Side-chain changes in a minibinder against an archaeal DUF211 domain-containing protein

The starting design was an 89-residue helical minibinder that rested its first, third and fifth helices against a DUF211 domain-containing protein from Archaea. All structures and binding effects described here were computed, and none is an experimental finding.

Target sequence: MGNIKKLVLDVLKPHTPVIIEMAEMLSDIKRVSGVSIFLTEVDQDTEKVKVVIEGNNLKYDKVLEVIRKCGGAVHSVDAVFAGETIVHEVETPQDK

Starting binder sequence: SSERDYRERVYRILLRAARGSPRLRSEVSRRVLYGARSSDREIRGTFLSFILQLAAESRRIARALVRANRRDGRLPPRVLEFVEDQAAQ

Co-folded model of the target and the binder:
Amino acid sequence: MGNIKKLVLDVLKPHTPVIIEMAEMLSDIKRVSGVSIFLTEVDQDTEKVKVVIEGNNLKYDKVLEVIRKCGGAVHSVDAVFAGETIVHEVETPQDK
Amino acid sequence: SSERDYRERVYRILLRAARGSPRLRSEVSRRVLYGARSSDREIRGTFLSFILQLAAESRRIARALVRANRRDGRLPPRVLEFVEDQAAQ
Repeated sequence: MGNIKKLVLDVLKPHTPVIIEMAEMLSDIKRVSGVSIFLTEVDQDTEKVKVVIEGNNLKYDKVLEVIRKCGGAVHSVDAVFAGETIVHEVETPQDK
Repeated sequence: SSERDYRERVYRILLRAARGSPRLRSEVSRRVLYGARSSDREIRGTFLSFILQLAAESRRIARALVRANRRDGRLPPRVLEFVEDQAAQ
């Protein structure tokens, strides 16, 4: 069975509720160990945010439910990390 | 909060109605678009949230929202883009 450890989501929401409240609600989900939310675009009536969720055996449907309750909608799933360990993108020699 | 619970109940009513018939779907679409033009920032945001959520839930509802917006709507560009993307799924 796959074990989702990390999700990176693109979310569109109105300006309220603020991202602080969204982060608090997402962090309260069982099996979530951390949440980071980054504001990527701000328009007159909406915000686009990058939502990063880490944990163990994350349930995407539960994450969606909480985002919906915060007034937002997931536009895309930008990254999914699964398995026993998170496989990170490695630096290439050119990055140095 | 009691306000978040109230919004959830309203959303569920709107979704059920929009799934019930083409006529109710059209009525819900017009009503949420009207709310999304409110001069009150909080009311406007609430209805924009309903629009985003309804469009994400059903391609059929997203298409109804696009049609209603062409007639009487003034959705913010980013919201319209989102709804159109859902309608095209």

In the binder's first helix, R4 and E8 formed salt bridges with target E21 and R68. In the third, R44 paired with target D45, L52 lay against target L12, and S49 and Q53 hydrogen-bonded to the target backbone at G71 and R68. In the fifth, R78 paired with target E41 and D43, F82 covered target L12, A73 and H75, and D85 hydrogen-bonded to that histidine. Each variant changed one binder residue in the running best, initially this design.

Once F82N was in the sequence, predicted affinity was lower. The asparagine still reached target L12 and made a hydrogen bond to H75, but it lost A73, and binder D85 lost its own bond to H75. A small polar group was probably a poor substitute for a ring on this largely nonpolar patch.

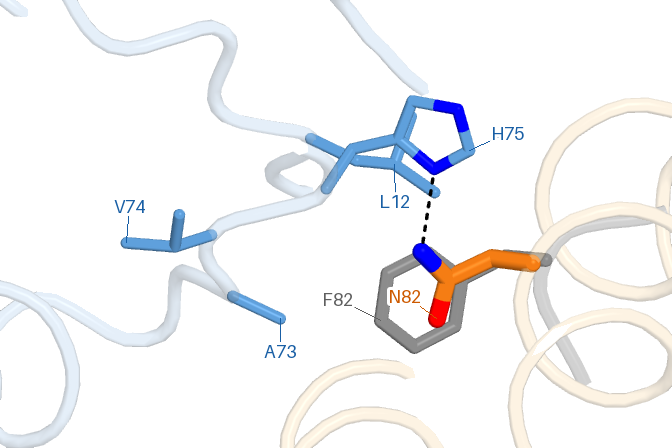
F82N beside target L12, A73, V74 and H75, with the old side chain gray, the new one orange and target residues blue. Each close-up shows one of several predicted models, with close polar atoms joined by dashes; the description keeps to bonds found in a majority of the models.

Under the D85L variant, the modelled interaction with the target was essentially unaffected. The aspartate's hydrogen bond to target H75 gave way to a glancing leucine contact, suggesting that the bond contributed little. The running best kept D85.

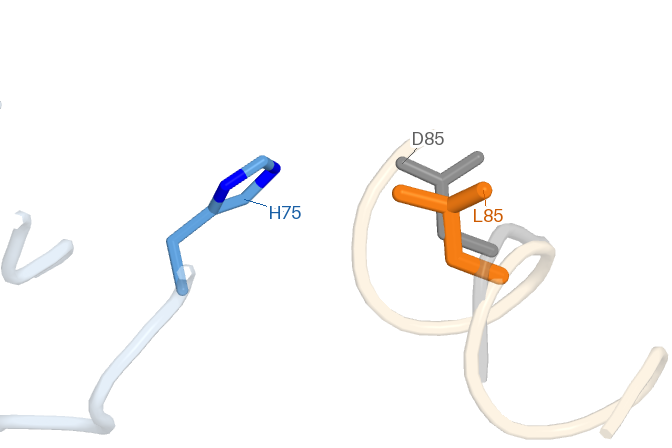
D85L beside target H75.

With F82L included, the binder was predicted to underperform the running best. Leucine preserved the nonpolar character and the contacts with target L12 and H75, but fell short of A73. Binder Q53 also lost its backbone hydrogen bond. Hydrophobicity alone appeared insufficient at position 82.

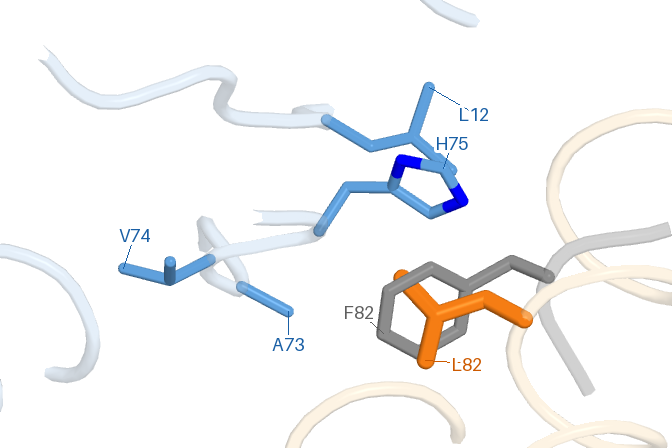
F82L beside target L12, A73, V74 and H75.

F82M was computed to be a probable loss for binding. The flexible methionine likewise met target L12 and H75 without A73. Binder L52 picked up A73, while D85 lost its bond to H75. The broad, flat ring seemed to fit this surface better than an aliphatic chain, and F82 stayed.

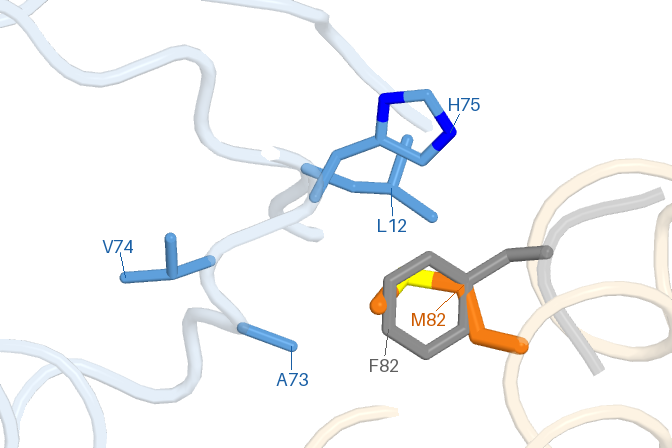
F82M beside target L12, A73, V74 and H75.

For the G45Y variant, predicted affinity improved. The glycine, in the third helix, had only grazed target P14, whereas tyrosine lay across target P14, H15, T16 and D45. Binder F82 also gained target V74, although binder P76 lost target D45. The ring probably buried uncovered surface, and replacing glycine may also have steadied the helix. This variant became the running best.

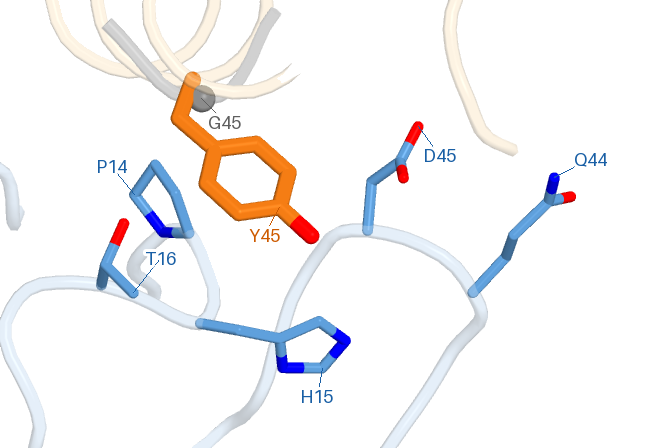
G45Y beside target P14, H15, T16, Q44 and D45.

Once Q53N was added, computed affinity was higher. The shorter amide stayed against target R68, but its hydrogen bond moved from the backbone of R68 to that of G72. Binder E8 also gained contact with target K69. Asparagine's reach may have better matched the exposed backbone of this loop. The change was carried forward with G45Y.

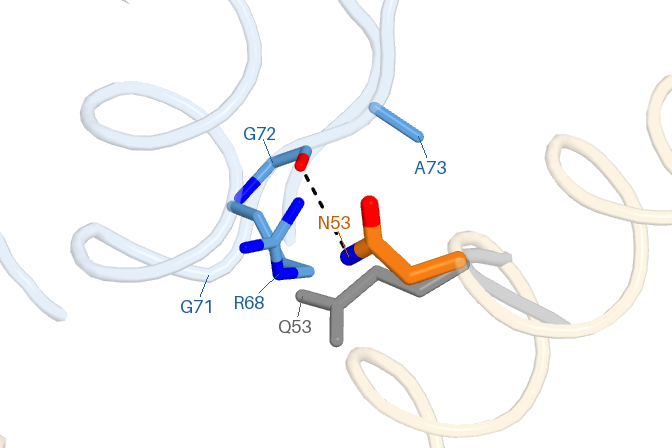
Q53N beside target R68, G71, G72 and A73.

Under the N53Y variant, interaction with the target was predicted to be disfavoured. Tyrosine lay against target R68 and G71 and bonded to the R68 backbone, giving up the bond to G72. Binder E8, S49 and F82 lost contact with target K69, P14 and V74, respectively, so the bulky ring may have disturbed the surrounding fit. N53 was retained.

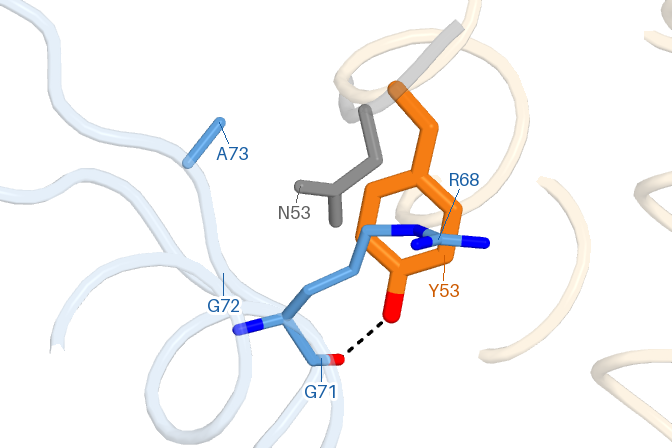
N53Y beside target R68, G71, G72 and A73.

With S26R included, the binder tracked the running best closely in the predictions. Position 26 lay in the second helix, where neither serine nor the longer, charged arginine engaged the target consistently. The change was not kept.

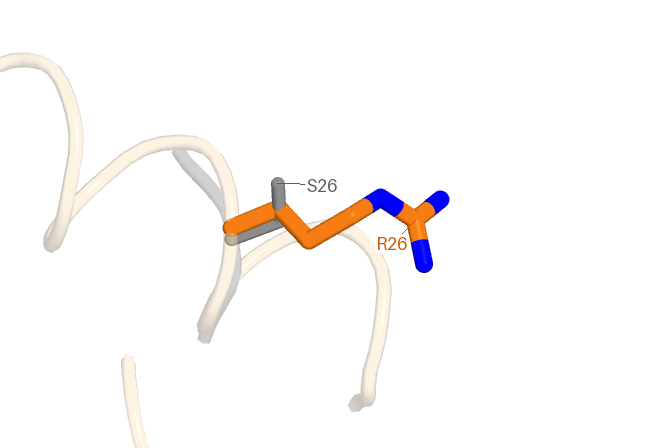
S26R, with no target residue near enough to be drawn.

E27R was predicted to be a probably neutral change. It reversed a charge on the same helix, but both side chains remained clear of the target, so no salt bridge to it was made or broken. E27 stayed.

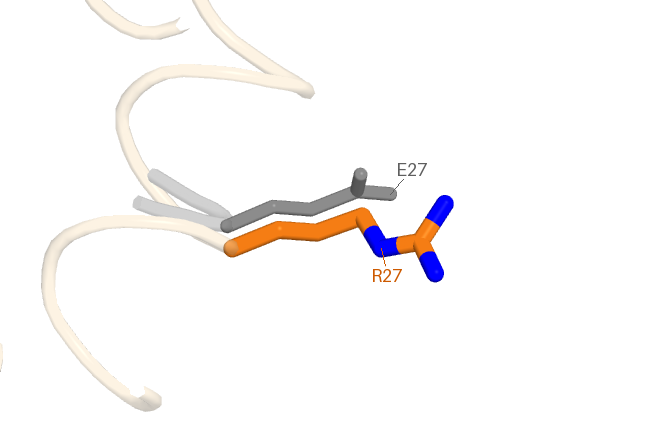
E27R, with no target residue near enough to be drawn.

For the L52F variant, modelled affinity declined. Phenylalanine kept the leucine's contact with target L12 and extended to K13 and P14. However, binder S49 lost target P14, and binder F82 lost target V74. The larger side chain may have gained its contacts by crowding its neighbours, and it was discarded.

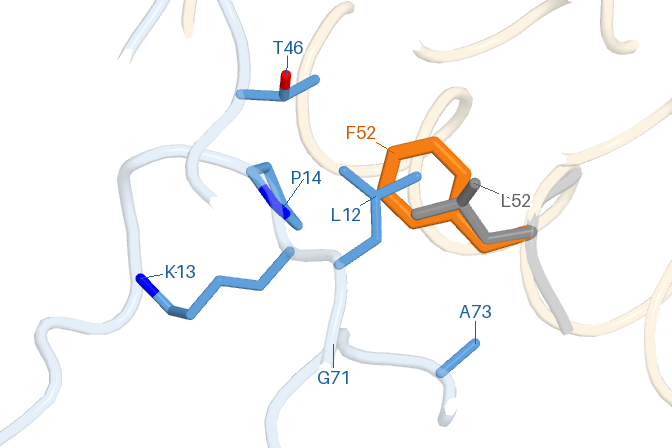
L52F beside target L12, K13, P14, G71 and A73.

Once R19K was in the sequence, predicted affinity was about the same. The change preserved a positive charge in the first helix, at a position where neither residue had a lasting contact with the target. The running best kept R19.

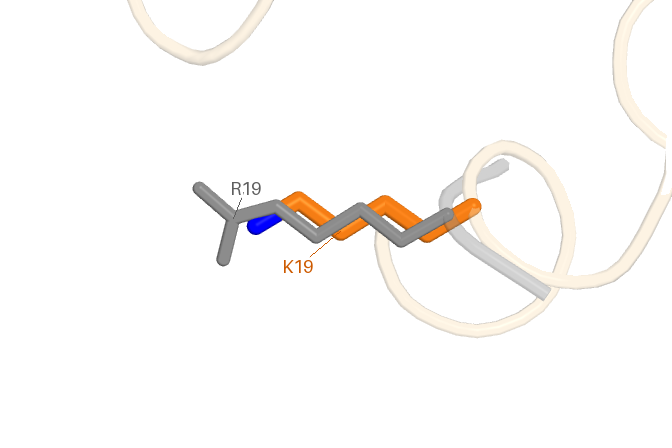
R19K, with no target residue near enough to be drawn.

Under the L52A variant, the computed interaction was disfavoured. Alanine lost target L12 and only brushed A73, and new contacts from binder N53 and R78 did not make up the difference. Together with L52F, this suggested that the site suited a medium-sized nonpolar side chain, and L52 remained.

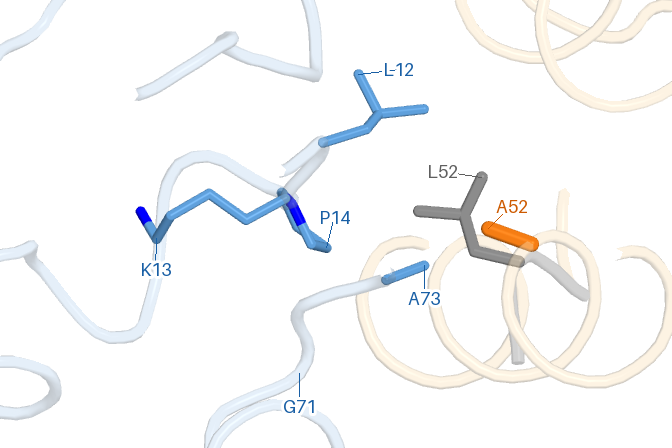
L52A beside target L12, K13, P14, G71 and A73.

With Y45R included, the binder was expected to underperform the running best. Arginine kept target P14 and hydrogen-bonded to T16, but lost the tyrosine's contacts with target H15 and D45, forming no salt bridge with the latter. Binder N53 also lost its bond to target G72. This surface appeared to prefer a ring to a flexible cation, so Y45 was kept.

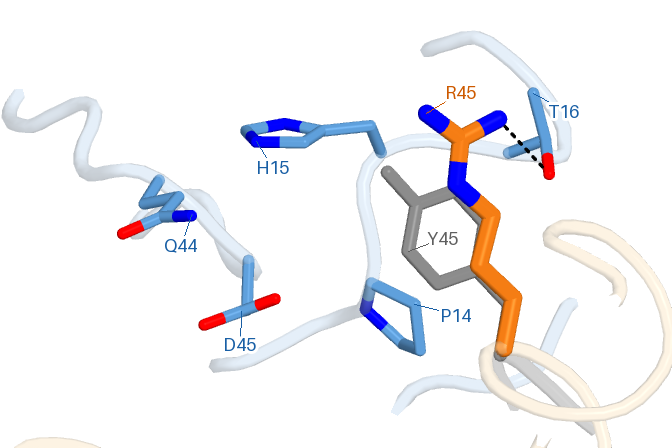
Y45R beside target P14, H15, T16, Q44 and D45.

Q86E was probably neutral for binding, according to the predictions. The glutamine, in the fifth helix, had only skimmed target H75, and glutamate was similarly marginal against V74 and H75. The added charge found no partner, and the change was not adopted.

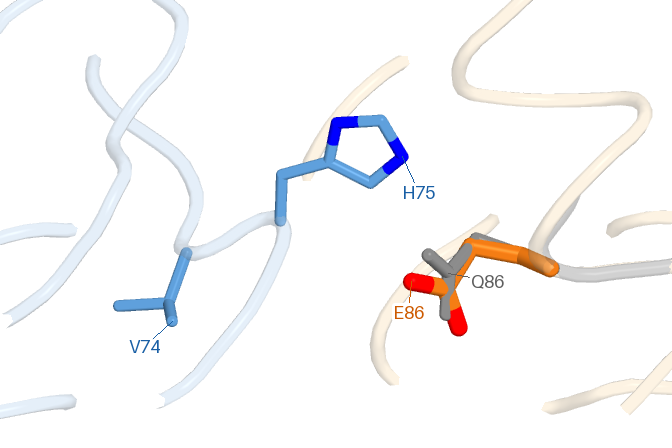
Q86E beside target V74 and H75.

For the F82A variant, predicted affinity declined sharply. In the running best, the ring covered target L12, A73, V74 and H75, whereas alanine made only faint contact with L12 and H75. Removing the ring probably left much of this patch unfilled, consistent with the milder losses from the larger replacements. F82 was retained.

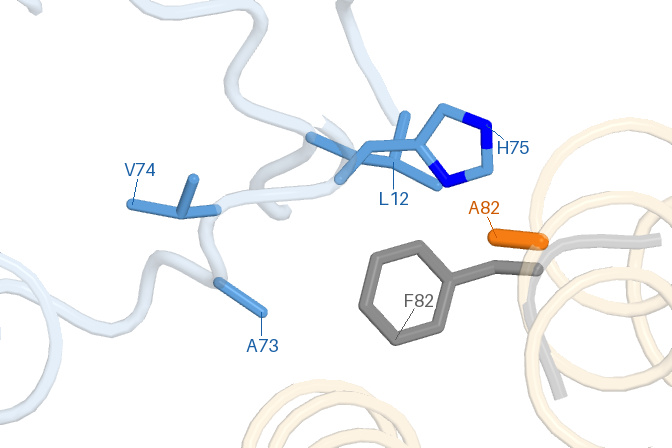
F82A beside target L12, A73, V74 and H75.

Once R78K was in the sequence, modelled affinity was essentially unchanged. Lysine kept the salt bridge with target E41 but lost the arginine's contact with L12. That contact seemed dispensable, and either cation could serve the acidic partner. The running best kept R78.

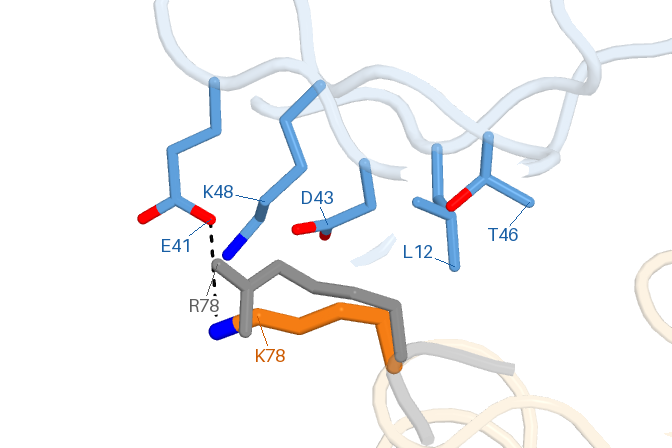
R78K beside target L12, E41, D43, T46 and K48.

Under the Q86F variant, interaction with the target was predicted to be favoured. Phenylalanine rested against target H75, which glutamine had scarcely reached, and binder N53 gained contact with target A73. Sitting a helical turn beyond F82, the new ring plausibly extended the aromatic cover over the histidine, as glutamate could not. This variant became the running best.

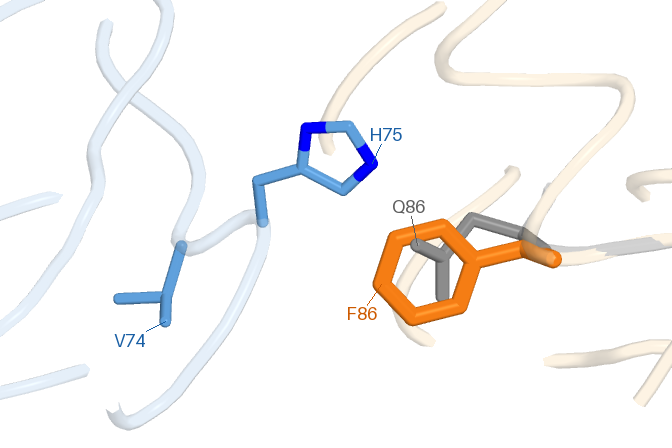
Q86F beside target V74 and H75.

With E8D included, the binder was computed to track the running best closely. Aspartate preserved both the salt bridge with target R68 and the contact with K69, suggesting that this site tolerated a shorter acid. E8 was left in place.

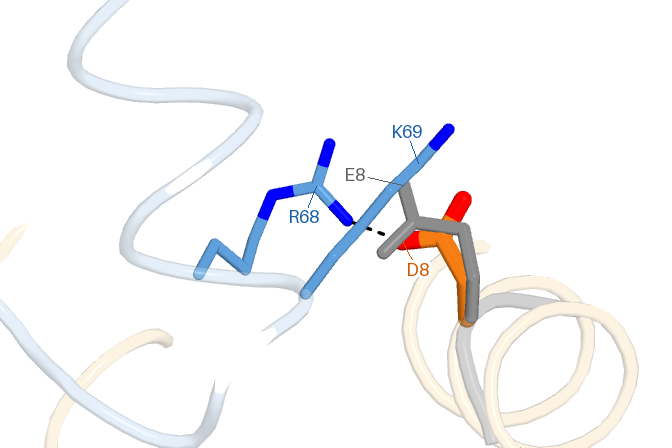
E8D beside target R68 and K69.

The best design overall carried G45Y+Q53N+Q86F. It was predicted to bind far better than the starting design, and its interface was modelled with confidence.

Final binder sequence: SSERDYRERVYRILLRAARGSPRLRSEVSRRVLYGARSSDREIRYTFLSFILNLAAESRRIARALVRANRRDGRLPPRVLEFVEDFAAQ

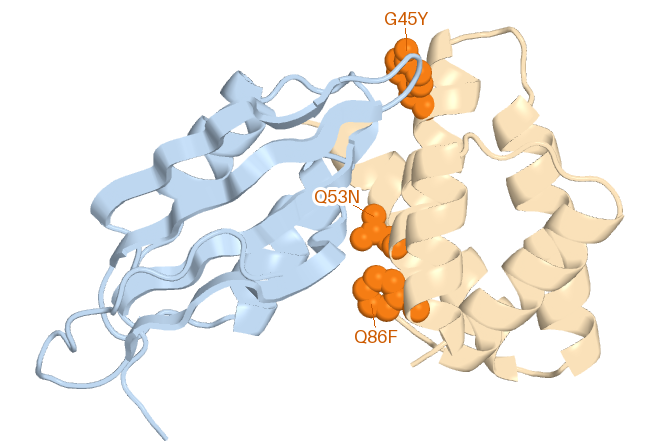
The final complex, with the target pale blue, the binder pale orange and the side chains that differ from the start as orange spheres.

Taken together, the predictions favoured aromatic side chains at three binder positions: phenylalanine at 82 over target L12, A73, V74 and H75, phenylalanine at 86 against H75, and tyrosine at 45 across target P14, H15 and D45. Between them, the target preferred a medium-sized leucine at 52 against L12 and a short amide at 53 that bonded to the G72 backbone. Either acid served at position 8, opposite target R68, and either arginine or lysine at 78, opposite target E41. The salt bridges from binder R4 and R44 and the backbone bond from S49 were present in the final design but were never tested.

The changes tried at binder positions 19, 26, 27 and 85 made little predicted difference. The choices to avoid were a non-aromatic residue at 82, especially alanine, glycine or arginine at 45, a much smaller or bulkier residue at 52, and a bulky ring at 53. The predictions favoured covering open target surface while preserving the fit of neighbouring side chains.